The surface covered by this nanobody was mostly helical and lay largely toward the C-terminal end of its target, a bis(5'-nucleosyl)-tetraphosphatase (symmetrical) from Eubacteriales, or possibly one domain of that enzyme. It mixed acidic and basic side chains with tyrosines and a few aliphatic residues.

Target sequence: MGTIQIDEKYDKWRHMLKEDIDRKRYLHSIGVSNTAACLAMRFGCDVRKAYVAGLLHDCAKGLDKNELIGTVSRSNMEVTSVERSNPELLHSKAGSVIAREKYDIEDEDILEAIRWHTTGKPEMSLLESIIFVADYIEPNRHDIPHLDSIRQMAFTDIDIAIAMICRNSILYLKRKDRQIDRITYDTYEYYKENSNYVE

Starting nanobody: QVQLVESGGGLVQAGGTLKLSCAASGSTISDSYYAWYRQAPGKQRELVASILSNGDTNYADSVKGRFTISKDNAENTLYLRMNSLKPEDTAVYYCKALLVSGDYILDYWGQGTQVTVSS

Backbone model:
């Protein structure tokens, strides 16, 4: 009964998402959903949770700056002064709110995986790790340095893959002279120090 | 060559205050990600607080509200002010820097300073 109910809800969520975000982001979300499911199969995580969290991880990407701030502000989550100045930083926080309110997601594991998918954090759950990695490696991604190596590592040792992704993100943002969220550094440090990662 | 030297550790009674310093040379605090880590006996090293060049900070939940990380760009020094100290805060405290150089992210660690909180 739960499997049938989830399959029907997945199809409903997929159609809702198609209306809520542009086609390119919708196709990316399908890619993340399927990639996350495969990673969950590989590492022994709840496949259906990974499927849903991957599908909905970017559900707030259709929101403009004012909508992002408004969405997060009606939740218990803080909007920092940096985030007020750079509202694009809010899409993962806003995504967890939209997933709960519009998509009726009650599972806190799914909501936390959406919440943390952009920066990761130290000591992520397996589901959080899977969504973070799937977002970066899904098949529609291209023109990313070391992507092939990261994809292979993602299915070998997910903690090393997280460190590799964080490294790429830090170098990319530095090269573009863009602000780097402090949590991205914290994620990198944790996974570099607590895995067999070698720079 | 970047070098990090911590100071300010010591023995303190529970409820007390300490201020740790990390003097950096060979790099400026304004250019880097800096952090304080700690390692208690028999435990893994854990992040305590971090600060970016733009002043953004983060804190471990166990120290939030009690500890404050800060920097002094003129003195090229990182600080950790620790209030309301608990025996559980007993550890060796390490200063850490991450620097981006070309296609590399470089790690630098200080030698550590002992903090002991007696009950």
């Amino acid at each position: 009964m739960g499997t049938i109910q989830i399959d029907e809800k997945y199809d409903k969520w997929r159609h809702m998402l198609k209306e809520d975000i542009d086609r390119k982001r919708y196709l990316h979300s399908i890619g993340v959903s399927n990639t996350a499911a495969c990673l969950a199969m590989r590492f022994g995580c709840d496949v259906r949770k990974a499927y849903v969290a991957g599908l909905l991880h970017d559900c707030a990407k259709g929101l403009d700056k004012n909508e992002l701030i408004g969405t997060v502000s009606r939740s218990n989550m803080e909007v920092t002064s940096v985030e007020r100045s750079n509202p694009e930083l809010l899409h993962s926080k806003a995504g967890s709110v939209i997933a709960r309110e519009k998509y009726d997601i009650e599972d806190e594991d799914i909501l936390e995986a959406i919440r943390w998918h952009t920066t990761g954090k130290p000591e992520m759950s397996l589901l959080e790790s899977i969504i973070f990695v799937a977002d970066y490696i899904e098949p529609n991604r291209h023109d990313i340095p070391h992507l092939d190596s990261i994809r292979q590592m993602a299915f070998t040792d997910i903690d090393i893959a997280i460190a590799m992704i964080c490294r790429n993100s830090i170098l990319y943002l530095k090269r573009k002279d863009r602000q780097i969220d402090r949590i991205t550094y914290d994620t990198y440090e944790y996974y570099k120090e607590n895995s067999n990662y070698v720079e | 060559q970047v070098q990090l030297v911590e100071s300010g550790g010591g023995l303190v009674q529970a409820g007390g205050t300490l201020k740790l310093s990390c003097a950096a040379s060979g790099s400026t605090i304004s250019d880097s990600y800096y952090a304080w880590y700690r390692q208690a006996p028999g435990k893994q090293r854990e992040l305590v607080a971090s600060i970016l060049s733009n002043g953004d900070t983060n804190y471990a939940d166990s120290v939030k509200g009690r500890f404050t990380i800060s920097k002094d760009n003129a003195e090229n020094t990182l600080y950790l002010r620790m209030n309301s100290l608990k025996p559980e805060d007993t550890a060796v405290y390490y200063c850490k820097a991450l620097l981006v150089s070309g296609d590399y992210i470089l790690d630098y660690w200080g030698q550590g300073t002992q903090v002991t909180v007696s009950s």

Every structure and every effect reported here was computed, not measured. A script chose the mutations, all in the binder, and each variant was built from and compared with the best design so far, the working design. Numbering runs sequentially along each chain and follows no antibody scheme.

## Variant 1: Leu52Ala and Asp107Glu

Our calculations indicated that Leu52Ala in CDR2 with Asp107Glu in CDR3 was about neutral toward complex formation. Leu52 had rested against target Arg182 and Tyr185, while the smaller alanine reached only Arg182. Glu107 behaved like the aspartate, forming a salt bridge with target Lys192 close to the like charges of Glu189 and Glu193. Neither mutation was kept.

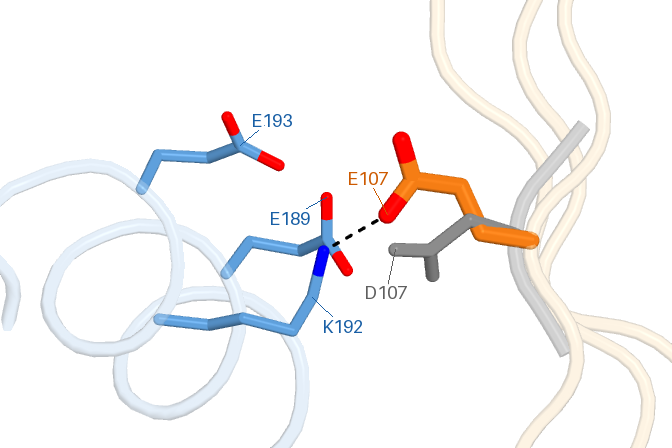
Asp107Glu beside target Glu189, Lys192 and Glu193, with the old side chain gray, the new one orange and target residues blue. Dashes in these pictures mark polar contacts in a single prediction; only those that persist from model to model count as bonds in the text.

## Variant 2: Tyr104Glu

Predicted binding after Tyr104Glu, in CDR3, was essentially unchanged. The tyrosine had only grazed target Leu171 and Glu199, and the glutamate grazed Arg167 and Leu171. Such a marginal position probably had little to gain or lose from trading a ring for a charge. The working design stayed as it was.

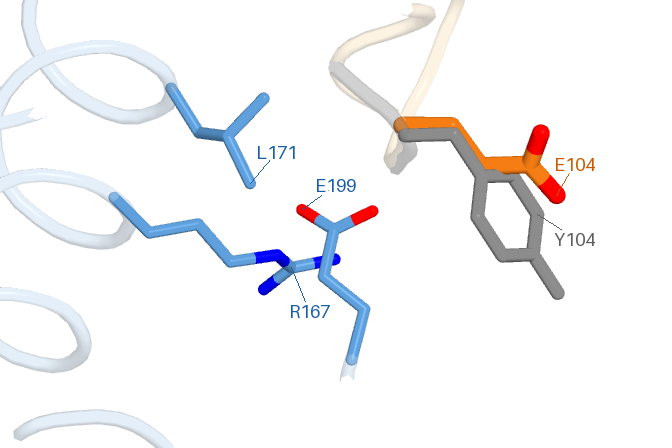
Tyr104Glu with target Arg167, Leu171 and Glu199.

## Variant 3: Tyr33Arg

Carrying Tyr33Arg in CDR1, the modelled complex appeared less stable than that of the working design. Tyr33 had packed against target Tyr185 and hydrogen-bonded to Asp186. Arginine might seem a natural partner for that aspartate, but the variant could not be placed reliably on the target. A flexible, charged chain was probably a poor substitute for the flat ring, and the tyrosine stayed.

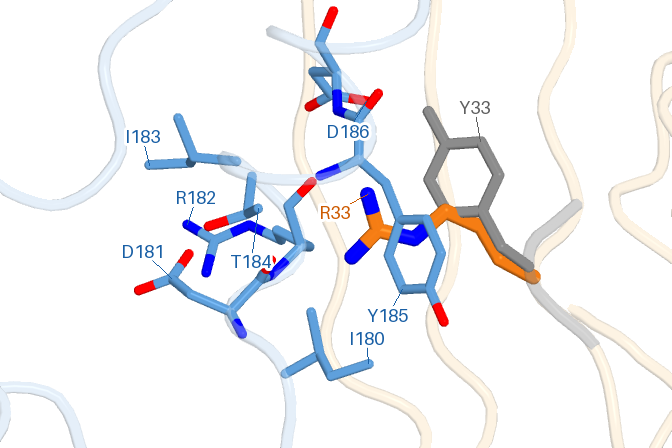
Tyr33Arg laid onto the earlier design's pose, beside target residues Ile180 through Asp186.

## Variant 4: Asp31Asn and Tyr33Ile

The variant with Asp31Asn and Tyr33Ile, both in CDR1, was predicted to bind worse. Asp31 had merely brushed target Lys174, whereas replacing Tyr33 removed both a ring and a hydrogen-bonding group. That made isoleucine the likelier culprit, although the paired changes and an uncertain pose left the question open. Both were dropped.

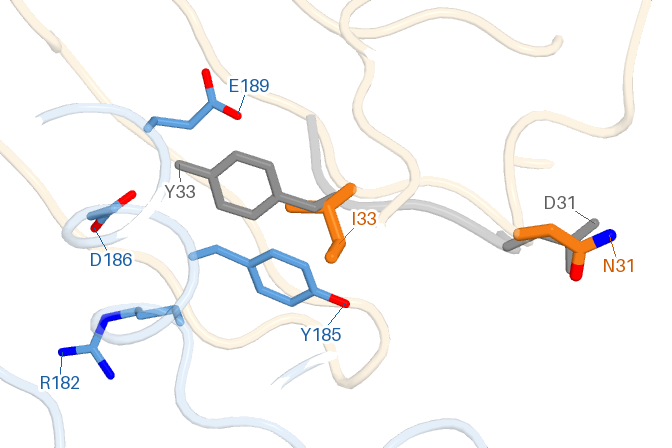
Tyr33Ile and Asp31Asn laid onto the earlier design's pose, with target Arg182, Tyr185, Asp186 and Glu189.

## Variant 5: Ser32Asn, Leu52Thr and Tyr104Asp

With Ser32Asn, Leu52Thr and Tyr104Asp in place, one in each CDR, computed binding fell. Ser32 had lacked a consistent target contact, Tyr104 had been peripheral, and only Leu52 had packed against the target, at Arg182 and Tyr185. No trustworthy pose emerged, so the contacts could not explain the loss. The set was discarded.

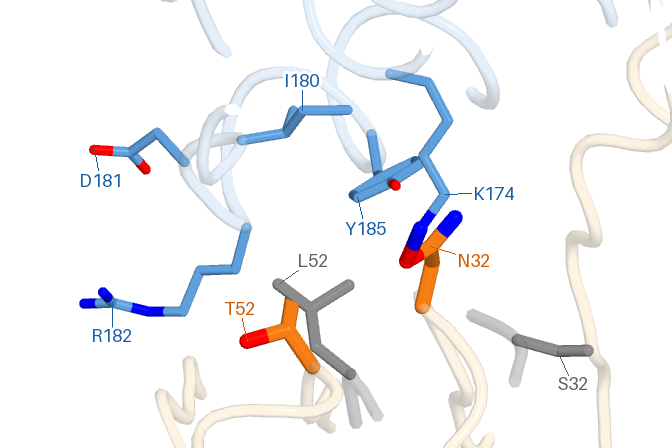
Leu52Thr and Ser32Asn with target Lys174, Arg182 and Tyr185.

## Variant 6: Lys96Arg, Leu98Tyr and Asp107Glu

When Lys96Arg, Leu98Tyr and Asp107Glu went into CDR3, predicted affinity dropped. Lys96 had formed salt bridges with target Glu189 and Glu193, and Leu98 had nestled against Tyr185, Tyr188 and Glu189. The new pose was unreliable. Since Glu107 had been tolerated in variant 1, the bulkier arginine and tyrosine were the more plausible causes. None was carried forward.

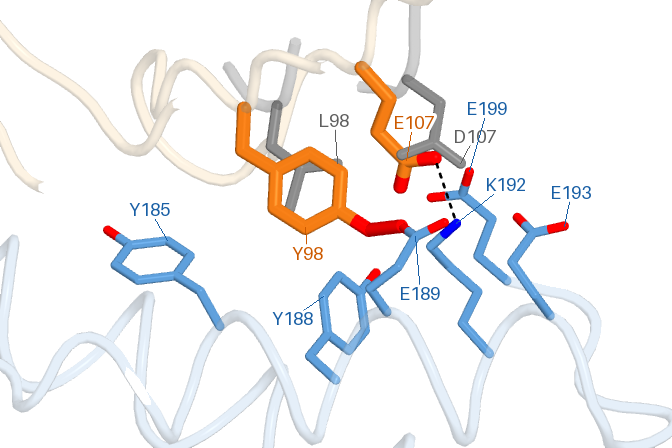
Leu98Tyr and Asp107Glu with target Tyr185, Tyr188, Glu189, Lys192 and Glu193.

## Variant 7: Tyr33Trp

Our calculations indicated that Tyr33Trp, in CDR1, favored complex formation. Tryptophan preserved the packing against target Tyr185 and the hydrogen bond to Asp186, and it also reached Glu189. Its indole offers a broad aromatic face and an NH donor, which probably let it do both of the tyrosine's jobs. Elsewhere, binder Asp31 gained a backbone hydrogen bond with target Lys174, and binder Asp56 settled against target Arg182. This became the working design.

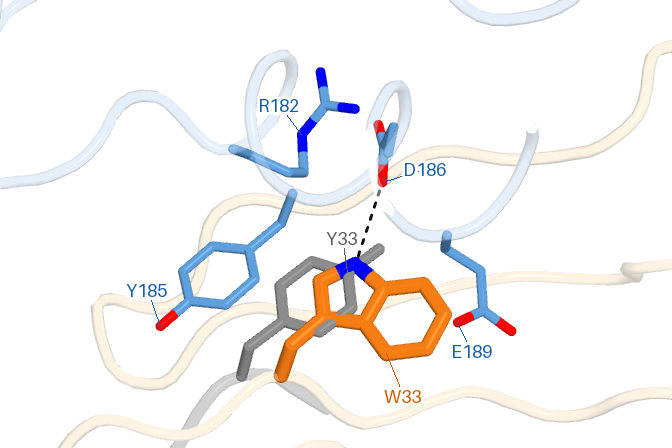
Tyr33Trp with target Arg182, Tyr185, Asp186 and Glu189.

## Variant 8: Asn58Gly and Ser101Thr

Predicted binding improved after Asn58Gly in CDR2 and Ser101Thr in CDR3. Asn58 had leaned on target Arg182, which glycine hardly reached, and neither residue at 101 made a lasting contact. However, binder Asp56 now formed a salt bridge with target Arg182, despite nearing target Asp181, and binder Leu98 packed against target Glu189. Removing the asparagine side chain may have made room for that salt bridge, though neither mutation was tested alone. Both were kept.

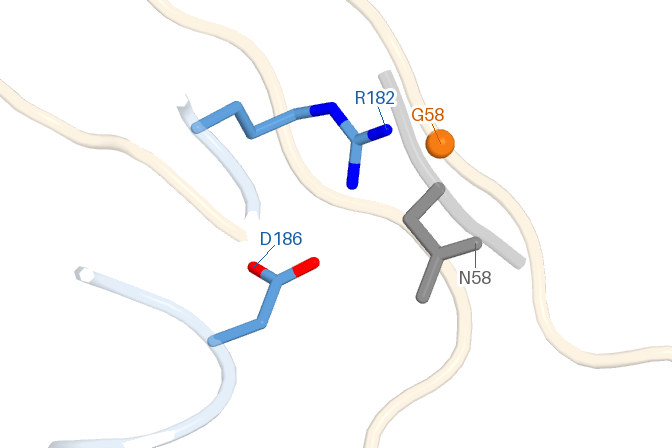
Asn58Gly with target Arg182 and Asp186.

## Variant 9: Thr57Ile and Val100Met

Carrying Thr57Ile in CDR2 and Val100Met in CDR3, the modelled complex appeared less stable. Methionine extended the valine's contact with target Lys174 to Ile170 and Tyr185, but position 57 lost its backbone hydrogen bond to target Arg182. The extra packing may not have made up for that bond, or methionine may itself have fitted poorly. The pair was set aside.

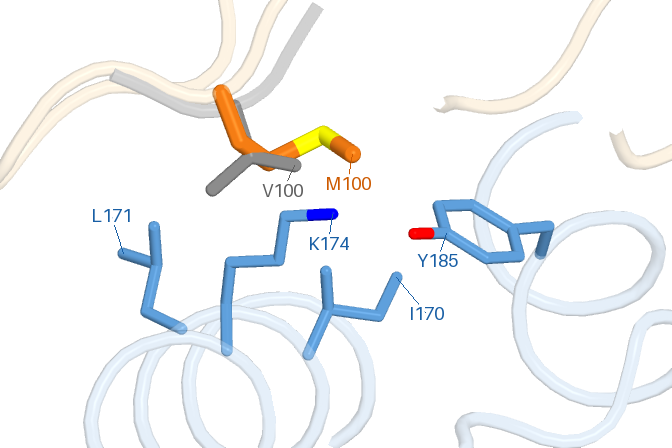
Val100Met with target Ile170, Leu171, Lys174 and Tyr185.

## Variant 10: Lys96Asn and Gly102Ile

The variant with Lys96Asn and Gly102Ile, both in CDR3, was predicted to bind far worse. It had no dependable pose. A short, neutral asparagine cannot reproduce the lysine's salt bridges to target Glu189 and Glu193. Isoleucine could also have strained the loop where glycine had skimmed target Leu171 and Arg175. Either might explain the loss, and neither was kept.

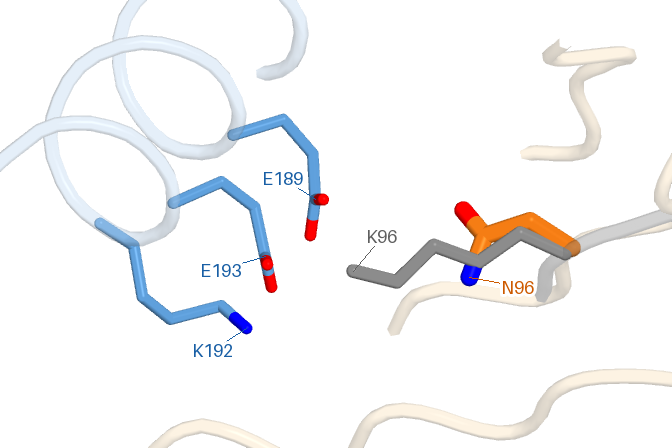
Lys96Asn laid onto the earlier design's pose, with target Glu189, Lys192 and Glu193.

## Variant 11: Asp56Asn, Val100Tyr and Asp103Glu

With Asp56Asn in CDR2 and Val100Tyr and Asp103Glu in CDR3, computed binding fell sharply. Asn56 still lay against target Arg182 but lacked the charge for a salt bridge. Glu103 lost the aspartate's salt bridge to target Arg175 and its backbone hydrogen bond to Arg167. Tyr100 added packing against target Leu171, which apparently could not offset the missing charge pairs. All were dropped.

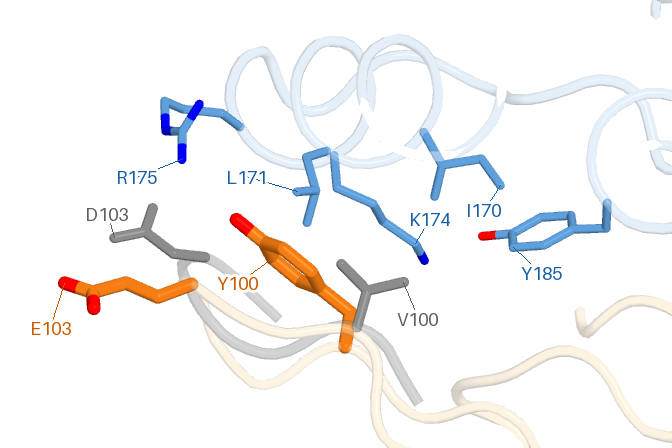
Val100Tyr and Asp103Glu with target Ile170, Leu171, Lys174, Arg175 and Tyr185.

## Variant 12: Trp33Ile

When Trp33Ile alone went into CDR1, predicted affinity fell steeply. Isoleucine still touched target Tyr185 but lost contact with Asp186 and Glu189. The damage spread to binder Ser50, which lost its own hydrogen bond to target Asp186, and to binder Asp56, which stopped packing against target Arg182. Hydrophobic contact alone therefore seemed insufficient at position 33, and tryptophan stayed.

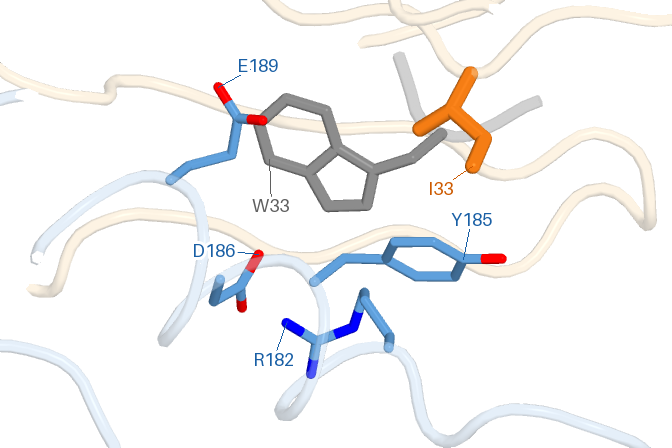
Trp33Ile with target Arg182, Tyr185, Asp186 and Glu189.

## Variant 13: Val100Gly and Asp103Glu

Our calculations indicated that Val100Gly with Asp103Glu, both in CDR3, disfavored complex formation. Glycine gave up the packing against target Lys174, and Glu103 again missed the salt bridge to Arg175 and the backbone bond to Arg167. Binder Gly102 gained a backbone hydrogen bond with target Arg175, but the pair was not kept. The recurring loss at 103 suggested that side-chain length mattered as well as charge.

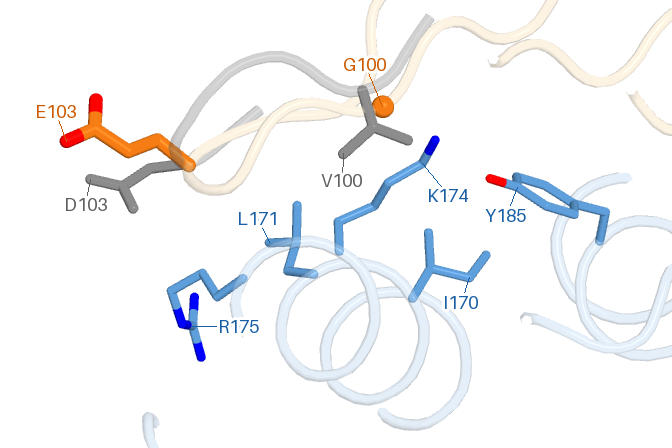
Asp103Glu and Val100Gly with target Ile170, Leu171, Lys174, Arg175 and Tyr185.

## Variant 14: Asn54Asp and Asp107Glu

Predicted binding improved after Asn54Asp in CDR2 and Asp107Glu in CDR3. Asn54 had only brushed target Val82 and Gln179, whereas aspartate, a good acceptor, hydrogen-bonded to Ser81. Glu107 retained the salt bridge to target Lys192. Binder Val100 also gained packing against target Ile170 and Tyr185, while binder Asp103 lost its backbone bond to target Arg167. The Ser81 bond was a plausible source of the gain, though it was not isolated. Both mutations joined the working design.

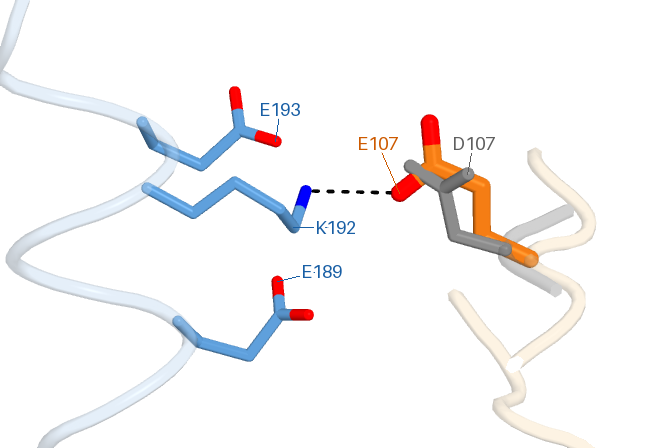
Asp107Glu with target Glu189, Lys192 and Glu193.

## Variant 15: Asp56Glu and Thr101Ser

Carrying Asp56Glu in CDR2 and Thr101Ser in CDR3, the modelled complex appeared less stable. The longer glutamate hydrogen-bonded to target Ser81 but gave up the salt bridge to Arg182, so it may have overshot its partner. Ser101 lost the threonine's faint contact with target Leu171 and Lys174, and binder Val100 slipped away from target Ile170 and Tyr185. The working design was retained.

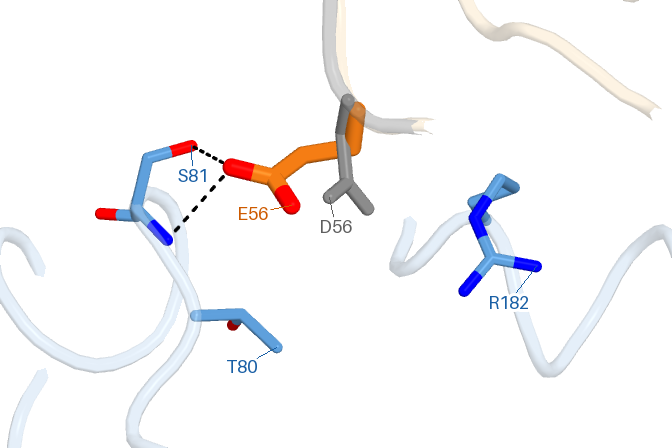
Asp56Glu with target Thr80, Ser81 and Arg182.

## Variant 16: Asp31Phe, Trp33Tyr and Leu52Ala

The variant with Asp31Phe and Trp33Tyr in CDR1 and Leu52Ala in CDR2 was predicted to bind better. The restored tyrosine matched tryptophan, packing against target Tyr185 and Glu189 and hydrogen-bonding to Asp186. Phe31 surrendered a salt bridge that Asp31 had by then formed with target Lys174. Ala52 let go of target Tyr185, while binder Leu98 gained packing there. These contacts did not readily explain the improvement, but all the mutations were carried forward.

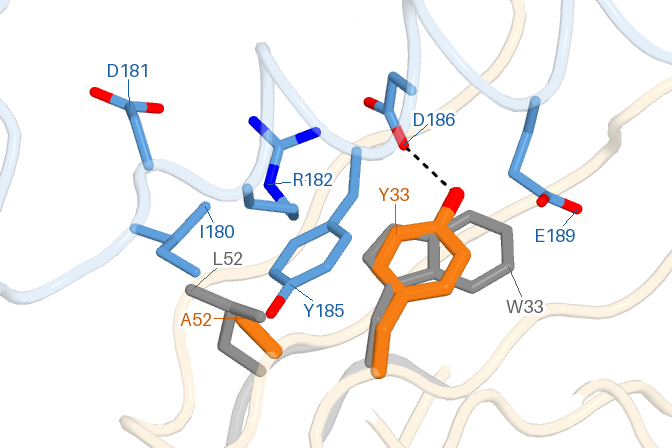
Trp33Tyr and Leu52Ala with target Arg182, Tyr185, Asp186 and Glu189.

## Variant 17: Ser32Trp, Lys96Tyr and Asp103Val

With Ser32Trp in CDR1 and Lys96Tyr and Asp103Val in CDR3, computed binding fell sharply. The binder shifted on the target. Tyr96 lost the salt bridges to target Glu189 and Glu193, and Val103 left Arg175 for Ala163, Met164 and Tyr188. Trp32 lodged against target Leu171 and Arg175, far from the serine's light contact with Tyr185. Binder Tyr37, in the framework, also lost its hold on target Glu189 and Glu193. The removed charges had probably helped set the binder's orientation, and the variant was discarded.

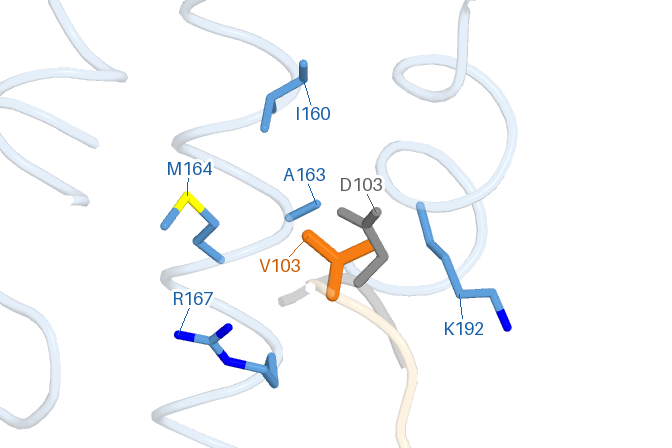
Asp103Val with the old binder laid onto the new pose, near target Ile160, Ala163, Met164, Arg167 and Lys192.

## What this target wants

The best design overall was variant 16, predicted to bind far better than the start and modelled with a confident interface. It carried Asp31Phe, Leu52Ala, Asn54Asp, Asn58Gly, Ser101Thr and Asp107Glu, with position 33 back at tyrosine.

Final nanobody: QVQLVESGGGLVQAGGTLKLSCAASGSTISFSYYAWYRQAPGKQRELVASIASDGDTGYADSVKGRFTISKDNAENTLYLRMNSLKPEDTAVYYCKALLVTGDYILEYWGQGTQVTVSS

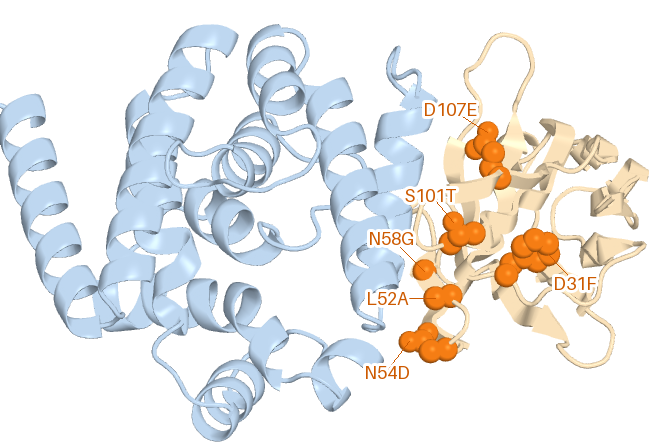
The whole final complex, with the target pale blue, the binder pale orange and side chains that differ from the start as orange spheres.

The clearest preference in the predictions was for an aromatic hydrogen-bond donor, tyrosine or tryptophan, at binder position 33, facing target Tyr185 and Asp186. Beside it, the favored designs used aliphatic Leu98, Val100 and Ile105 to cover the target patch formed by Ile170, Leu171, Tyr185 and Tyr188.

Around that core, the predictions favored well-placed charges: binder Lys96 against target Glu189 and Glu193, Asp56 against target Arg182, Asp103 against target Arg175, and either acid at 107 against target Lys192. Hydrogen bonds from binder Ser50 to target Asp186, Asp54 to target Ser81 and the Thr57 backbone to target Arg182 added support, as did the framework's Tyr37 and Arg45 beside the target glutamates. Small residues sufficed at binder positions 52 and 58.

The predictions argued most directly against arginine or isoleucine at 33. They also disfavored replacing Lys96 or Val100, and neutralizing or lengthening Asp56 or Asp103, although those changes always came with other mutations. Extra hydrophobic contact did not rescue any variant that had lost one of these salt bridges.